# Substitutions in an antibody Fv against ribosomal protein uS17

The surface this Fv covers is mostly β-strand, with exposed hydrophobic side chains set among lysines, glutamates and arginine. It belongs to small ribosomal subunit protein uS17 from Candidatus Levybacteria.

Target sequence: MDRREFWKMKKIFEGTVTSVKMQKTVVIEIVRKSPHPLYGKLLRRSKKVKADTGDLQLNVGDKVKILETRPISKEKHFRVIEVIK

Starting Fv: VH: DVQLQESGPSLVKPSQTLSLTCSVTGDTIKYKIWSWIRKFPGNRLEYMGYVDAGGNPYYNPSLKSRISITRDTSKNQYYLDLNSVTTEDTATYYCANFSLDYWGQGTLVTVSA VL: DIVLTQSPATLSVTPGNSVSLSCRASQSVSNYLHWYQQKSHESPRLLIKYASQLESGIPSRFRGRGRGTRFRLSINSVETEDFGMYFCQQSYYEQYTFGGGTKLEIK

Computed backbone of the complex, before any changes:
């Protein structure tokens, strides 16, 4: 990704905290559903990402909104921006 | 139920700073994102920015360094400061939550000499 | 910036008739497109979230559809309380943008 343009619109995702074992970092599960190309049934697919929590205290099961913190790369970075309690 | 209410001056002179307060009742601001939006004459809406659960702001690039959005969780309030205003900043200003399903009543701010 | 273009700018309708409003995005916003109603001297009111989900308390005569770049809001059997401004808004990116609005007025 080329950062010389300096500005890229950042995406917001919703997910659920699945792990709080790391310092200032939580694992967030993002779920999507899409039709299977062969079977037509909706498939539940998920992706886990790490998000910075700053000073927020989070529990497993909390629903959160997370923001991309930098252009998408191999390591991708996210930050928790809202907690639904 | 969550209620938001804007407060601040209705008249600001050009080159001054427009300062508004949003008071939130019915929920704490600490864990959520809170927005400022304005509506110009002629019904154009502009999303100005937000402050997030960590106290970090986002600002619409169209406002560049003129805008500041801050909060005070002990007062359950968040704030808009818009520097160096011109008559083109005359608008109705709204506070709202991030999903934009709860809005304040709006406050008309006129920028005039 | 994601530009949302609403059409028509003004729509005149007799109560009891049905209408459809258009919102077109300059690039895909998936289903992160929301519809608002704003009457004179009131704050915007959320009608439809995520393209097609009716907000609690909104009459079922309102229906949203679309995905990607093309979205529509339908009102079946318009009632006198429905006249006012209608805006679309995208939340796919943190830089939220609004459409220019459609004024729904009595014919």
């Amino acid at each position: 990704m080329d950062r010389r343009e300096f500005w890229k619109m950042k995406k917001i995702f919703e997910g659920t905290v699945t792990s709080v074992k790391m310092q200032k970092t939580v694992v967030i599960e993002i779920v999507r559903k899409s039709p299977h190309p062969l079977y037509g049934k909706l498939l539940r697919r998920s992706k886990k990402v790490k998000a910075d929590t700053g000073d927020l205290q989070l529990n497993v099961g909390d629903k959160v909104k997370i923001l991309e913190t930098r252009p998408i790369s191999k390591e991708k970075h996210f930050r928790v921006i809202e907690v639904i309690k | 139920d969550v209620q938001l209410q804007e407060s601040g001056p209705s008249l600001v002179k050009p080159s001054q700073t427009l300062s508004l307060t949003c008071s939130v009742t019915g929920d704490t601001i600490k864990y959520k994102i809170w927005s400022w939006i304005r509506k110009f004459p002629g019904n154009r809406l502009e999303y100005m920015g937000y402050v997030d659960a960590g106290g970090n702001p986002y600002y619409n690039p169209s406002l560049k360094s003129r805008i500041s959005i801050t909060r005070d969780t002990s007062k359950n309030q968040y704030y808009l400061d818009l520097n160096s205003v011109t008559t083109e900043d005359t608008a109705t200003y709204y506070c709202a939550n991030f999903s934009l399903d709860y809005w304040g009543q709006g406050t008309l701010v006129t920028v005039s000499a | 910036d994601i530009v949302l273009t609403q059409s028509p700018a003004t729509l005149s309708v007799t109560p009891g008739n049905s209408v459809s409003l258009s919102c077109r995005a300059s690039q895909s916003v998936s289903n992160y497109l929301h519809w608002y109603q704003q009457k004179s001297h009131e704050s915007p009111r959320l009608l439809i979230k995520y393209a097609s989900q009716l907000e609690s308390g909104i009459p079922s005569r309102f229906r949203g559809r679309g995905r990607g770049t093309r979205f529509r809001l339908s009102i079946n059997s318009v009632e006198t309380e429905d006249f006012g401004m209608y805006f679309c808004q995208q939340s796919y990116y943190e830089q939220y943008t609004f459409g220019g609005g459609t004024k729904l007025e009595i014919k």

All structures and binding effects here come from computation, and none is measured in a laboratory. Binder residues carry a VH or VL prefix, and unprefixed residues are the target's. Numbering runs sequentially along each chain, without an antibody scheme. Each mutant is compared with its parent, the best design so far.

## VH N56→D

VH N56, in CDR-H2, only grazes R79. With aspartate, the modelled interface is essentially unchanged, so the parent stays. A salt bridge to R79 forms, but the cost of desolvating the charges may cancel its benefit.

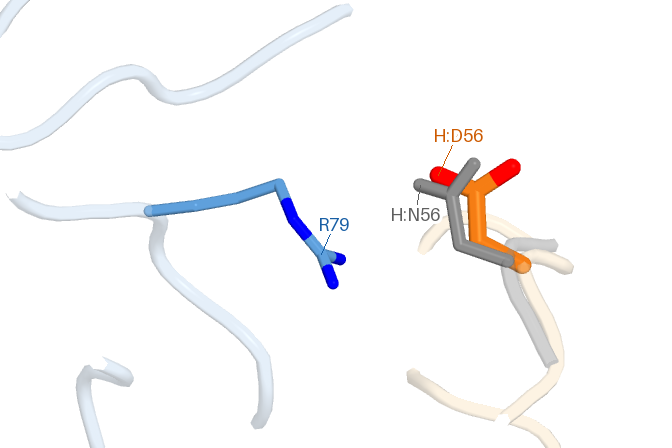
VH N56→D beside target R79, with the old side chain gray, the new one orange and target residues blue. These views use one predicted model apiece and draw its polar contacts as dashes; the text counts only contacts that most of the models share.

## VH G54→R

VH G54, in the same loop, has no stable target contact. The modelled interface improves, and this mutant becomes the parent.

The arginine lies near R79, a like charge, which does not explain the gain. The benefit may be indirect: VH F98 now reaches I81 and E82, and VL Y92 reaches F13, although some packing elsewhere is lost.

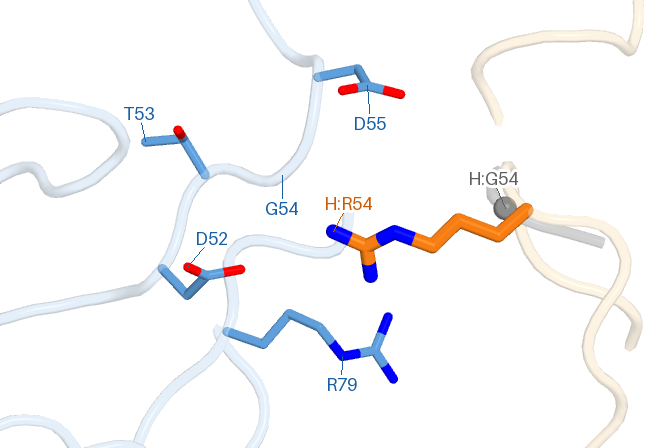
VH G54→R near target D55 and R79, with the old binder laid onto the new pose.

## VH Y50→R + VL Y96→F

VH Y50 in CDR-H2 brushes L67, and VL Y96 in CDR-L3 brushes I12. Replacing both makes the modelled interface deteriorate. Each new residue skims I12, and the salt bridge from VH D52 to R79 disappears. A charge beside hydrophobic residues may be unwelcome, but neither substitution is tested alone.

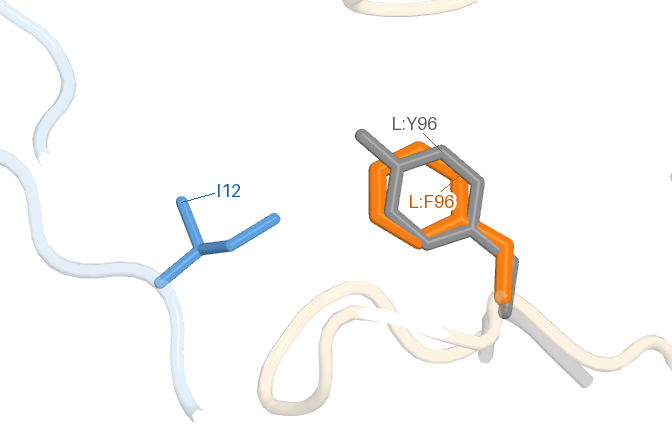
VL Y96→F beside target I12.

## VH S99→A + VL S91→P

VH S99 in CDR-H3 hydrogen-bonds to K65, while VL S91 in CDR-L3 lightly touches I12. The modelled interface deteriorates. Neither replacement holds a contact, and VH F98 leaves I81 and E82. The missing hydrogen bond and proline's backbone restriction are both plausible causes.

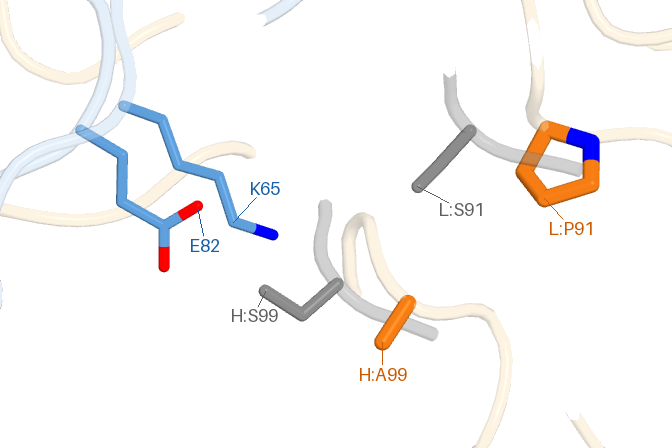
VH S99→A + VL S91→P, with target K65 and E82.

## VH R54→E + VL E94→L

VH R54 sits near R79; VL E94 in CDR-L3 pairs its backbone with that of K10 and rests against L67. Here the modelled interface deteriorates. The leucine keeps both contacts and adds I12, whereas VH E54 lands near D55. Repulsion between those acids is a reasonable suspect.

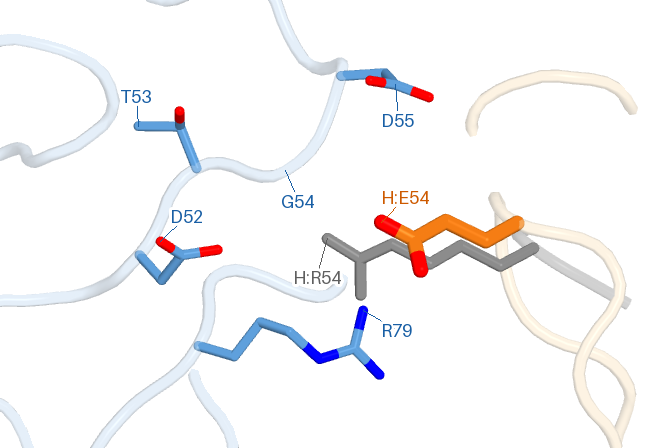
VH R54→E near target D55 and R79.

## VH R54→Y + VL Y93→V

This pair replaces the arginine near R79 and the CDR-L3 tyrosine lying against M9 and K11. The modelled interface deteriorates sharply. No reliable binding geometry emerges, so there are no new contacts to interpret. Valine may be too short to cover the two long target side chains.

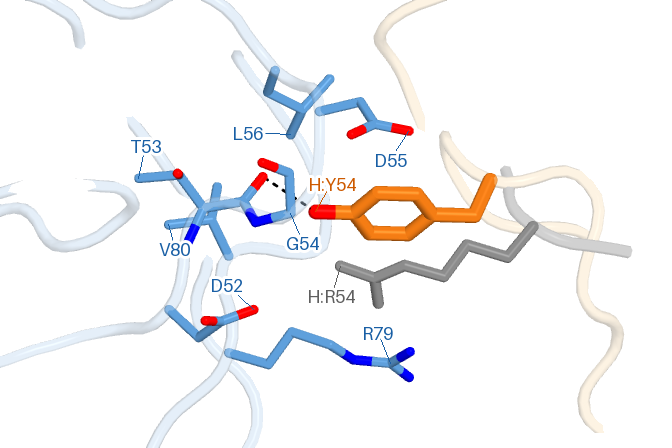
VH R54→Y with target D55, L56 and R79.

## VH F98→Y + VL Q27→W + VL Y32→A

VH F98 in CDR-H3 nestles among I12, K65, I81 and E82. In CDR-L1, VL Q27 grazes M9, and VL Y32 contacts F13 while hydrogen-bonding to the E14 backbone.

The modelled interface deteriorates. VH Y98 retains only I12 and K65, and neither new VL residue engages the target. The added hydroxyl may fit poorly, but removing the VL ring could matter as much.

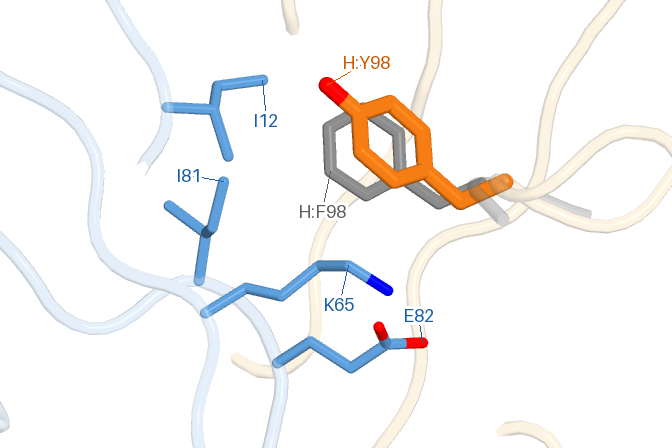
VH F98→Y among target I12, K65, I81 and E82.

## VH S99→D + VL Y32→F

Both original residues make hydrogen bonds, VH S99 to K65 and VL Y32 to the E14 backbone, and the tyrosine also touches F13. In this mutant the modelled interface deteriorates. VH D99 forms a salt bridge with K65, but the Fv shifts and VL F32 disengages. The tyrosine hydroxyl may be what holds that ring in place.

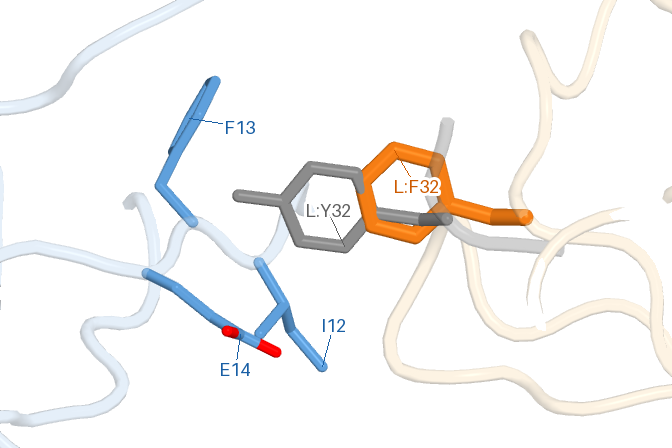
VL Y32→F with target I12, F13 and E14.

## VH F98→V + VL Y50→K

VH F98 covers the patch around I12 and I81, while VL Y50 in CDR-L2 leans on E14 and hydrogen-bonds to it. A large deterioration of the modelled interface follows, leaving the Fv's placement uncertain. Lysine's charge complements E14, yet apparently cannot make up for losing both rings.

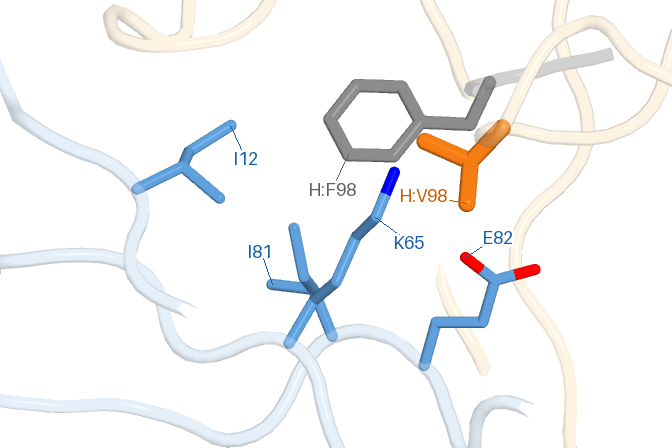
VH F98→V with target I12, K65, I81 and E82.

## VL Y50→L

This time only the tyrosine bonded to E14 changes. The modelled interface deteriorates severely, with no dependable pose. That isolates VL Y50 as important, probably because it offers both a flat packing face and a hydroxyl, which leucine and lysine lack.

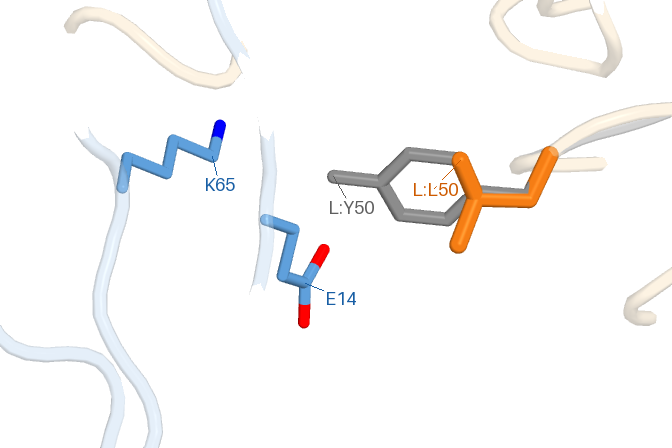
VL Y50→L near target E14 and K65, with the mutant laid onto the parent's pose.

## VL S91→N + VL E94→D

VL S91 skims I12, and VL E94 contacts L67 and the K10 backbone. With these substitutions the modelled interface deteriorates. VL D94 adds contacts with K10 and I12, but VL N91 holds none. The pose moves, separating VH D52 from R79 and VL Y32 from F13, so local gains seem to cost contacts elsewhere.

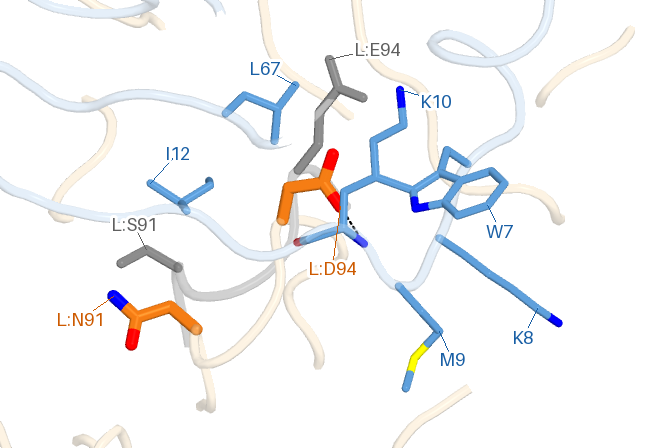
VL S91→N + VL E94→D with target K10, I12 and L67.

## VH K32→R + VH R54→A + VH F98→Y

In the parent, VH K32 in CDR-H1 has no lasting contact, VH R54 neighbours R79, and VH F98 spans I12, K65, I81 and E82. The modelled interface deteriorates greatly, and the Fv cannot be placed with confidence. Undoing the earlier arginine gain while altering the phenylalanine may be responsible.

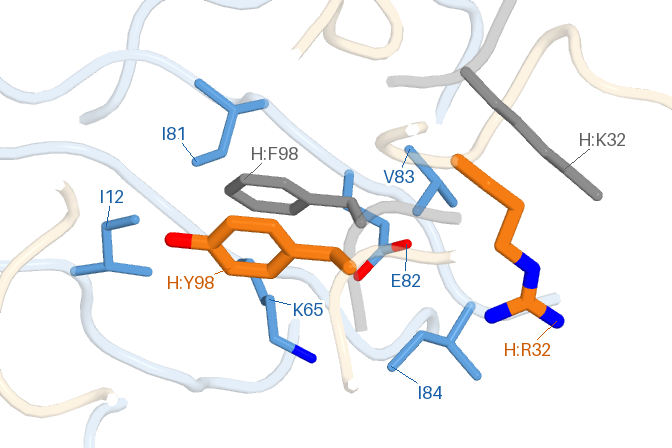
VH K32→R + VH F98→Y with target I12, K65, I81, E82 and V83.

## VH S99→G

Glycine removes the side chain that hydrogen-bonds to K65. The modelled interface deteriorates. VH G99 scarcely reaches K65, and VH F98 loses E82. Serine probably contributes both its hydrogen bond and a less flexible loop.

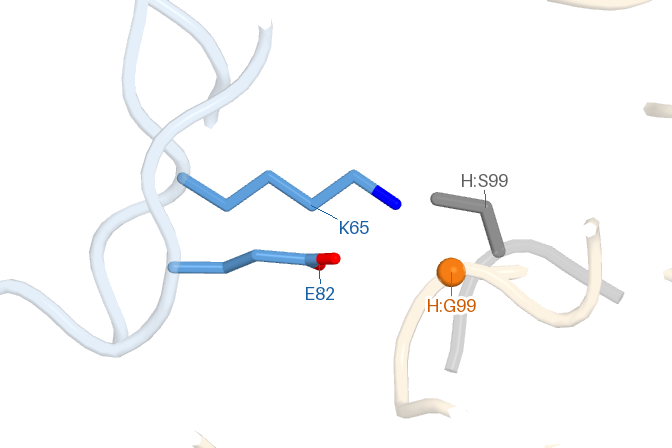
VH S99→G beside target K65 and E82.

## VH Y31→G + VL Y92→L

VH Y31 in CDR-H1 has no persistent contact in this parent. VL Y92 in CDR-L3 lies against K11 and F13 and pairs its backbone with that of I12. The modelled interface improves, and both substitutions carry forward.

VL L92 preserves the backbone bond and F13 packing. VL E94 regains I12, although VH D52 loses its bridge to R79. Less bulk may let the loops settle, but neither substitution can be credited separately.

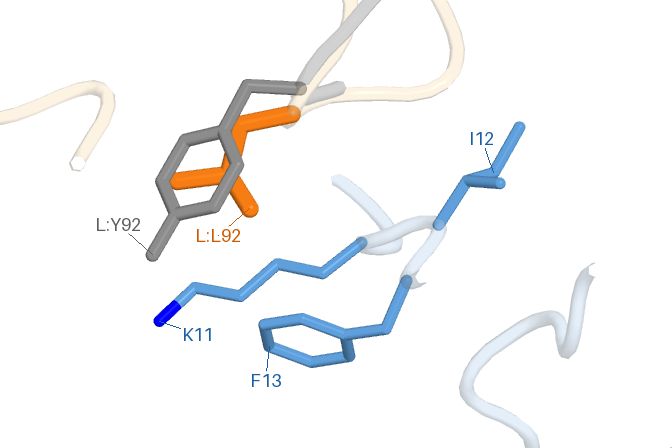
VL Y92→L alongside target K11, I12 and F13.

## VH K32→R + VH I33→V + VH Y58→F

Of these residues, only VH I33 in CDR-H1 has a steady partner, I81. The modelled interface improves, making this triple mutant the parent.

VH R32 hydrogen-bonds to the V83 backbone, and VH V33 packs against E82 and bonds to it through its own backbone. The bridge from VH D52 to R79 returns, while VH F58 in CDR-H2 stays out of contact. A closer fit of CDR-H1 to this strand is a likely explanation.

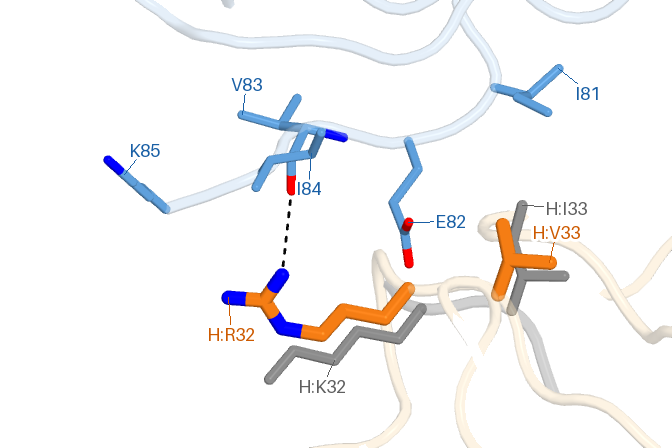
VH K32→R + VH I33→V with target I81, E82 and V83.

## VH R32→P + VL Y93→K

VH R32 bonds to the V83 backbone, and VL Y93 covers M9 and K11. The modelled interface deteriorates steeply. VL K93 still touches both partners, but the V83 bond is gone, as is the bond from VH V33 to E82. Proline may distort CDR-H1, and lysine beside K11 may add repulsion.

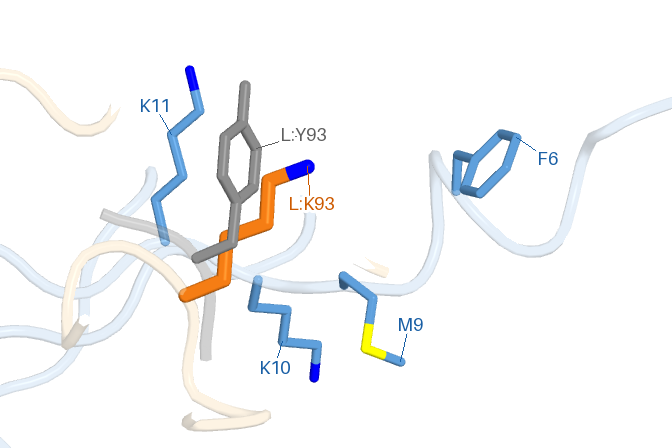
VL Y93→K with target M9, K10 and K11.

## VH R32→K + VH R54→K

In this parent, VH R32 holds the V83 backbone and VH R54 forms a salt bridge with D55. The modelled interface holds roughly steady, and the arginines are kept. VH K54 preserves the bridge, suggesting that positive charge is what counts there. VH K32 merely grazes E82, so the V83 bond looks dispensable.

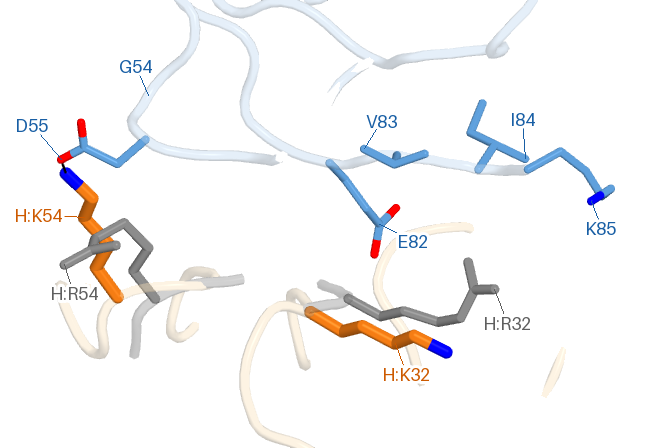
VH R32→K + VH R54→K with target D55, E82 and V83.

## VH Y50→F + VL Y96→L

These tyrosines make only glancing contact, VH Y50 with L67 and VL Y96 with I12. The modelled interface deteriorates. VH F50 brushes I12, VL L96 has no stable partner, and VH F98 loses I81 and E82. The tyrosines may support the neighbouring loops, which would also fit the earlier mutant at these positions.

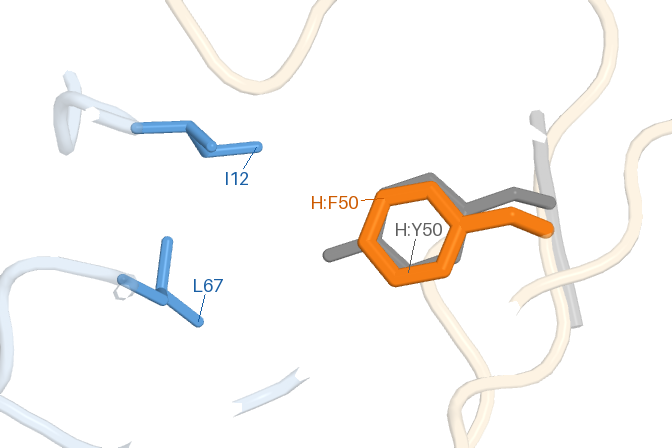
VH Y50→F near target I12 and L67.

## The resulting Fv and what uS17 wants

The best design carries VH Y31→G + VH K32→R + VH I33→V + VH G54→R + VH Y58→F + VL Y92→L. Its modelled interface is far better than the starting one, though the predicted structure of that interface is only moderately confident.

Final Fv: VH: DVQLQESGPSLVKPSQTLSLTCSVTGDTIKGRVWSWIRKFPGNRLEYMGYVDARGNPFYNPSLKSRISITRDTSKNQYYLDLNSVTTEDTATYYCANFSLDYWGQGTLVTVSA VL: DIVLTQSPATLSVTPGNSVSLSCRASQSVSNYLHWYQQKSHESPRLLIKYASQLESGIPSRFRGRGRGTRFRLSINSVETEDFGMYFCQQSLYEQYTFGGGTKLEIK

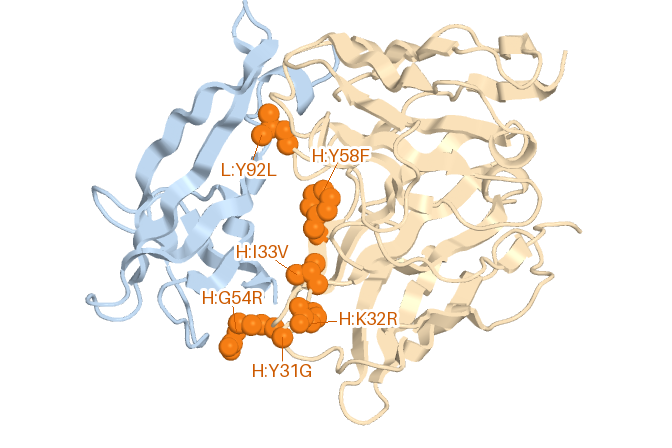
The whole final complex, with the target pale blue, the binder pale orange and side chains that differ from the start as orange spheres.

Along the target stretch from M9 to E14, the predictions favor tyrosine at VL 50 and, on evidence from combined substitutions, at VL 32 and VL 93. VL L92 and VL E94 supply backbone pairing with I12 and K10. Over the I12 and I81 patch, they favor phenylalanine at VH 98, with serine at VH 99 bonding to K65.

Further along, they favor arginine or lysine at VH 54 near D55. The preferred CDR-H1 has valine at VH 33 against E82 and accepts either basic residue at VH 32, while VH D52 pairs with R79.

The predictions argue against stripping the ring from VL Y50 or the side chain from VH S99. Less directly, they discourage proline in the contacting loops, an acid at VH 54, and replacing VH Y50 and VL Y96 together. An extra salt bridge alone is no assurance of stronger predicted binding.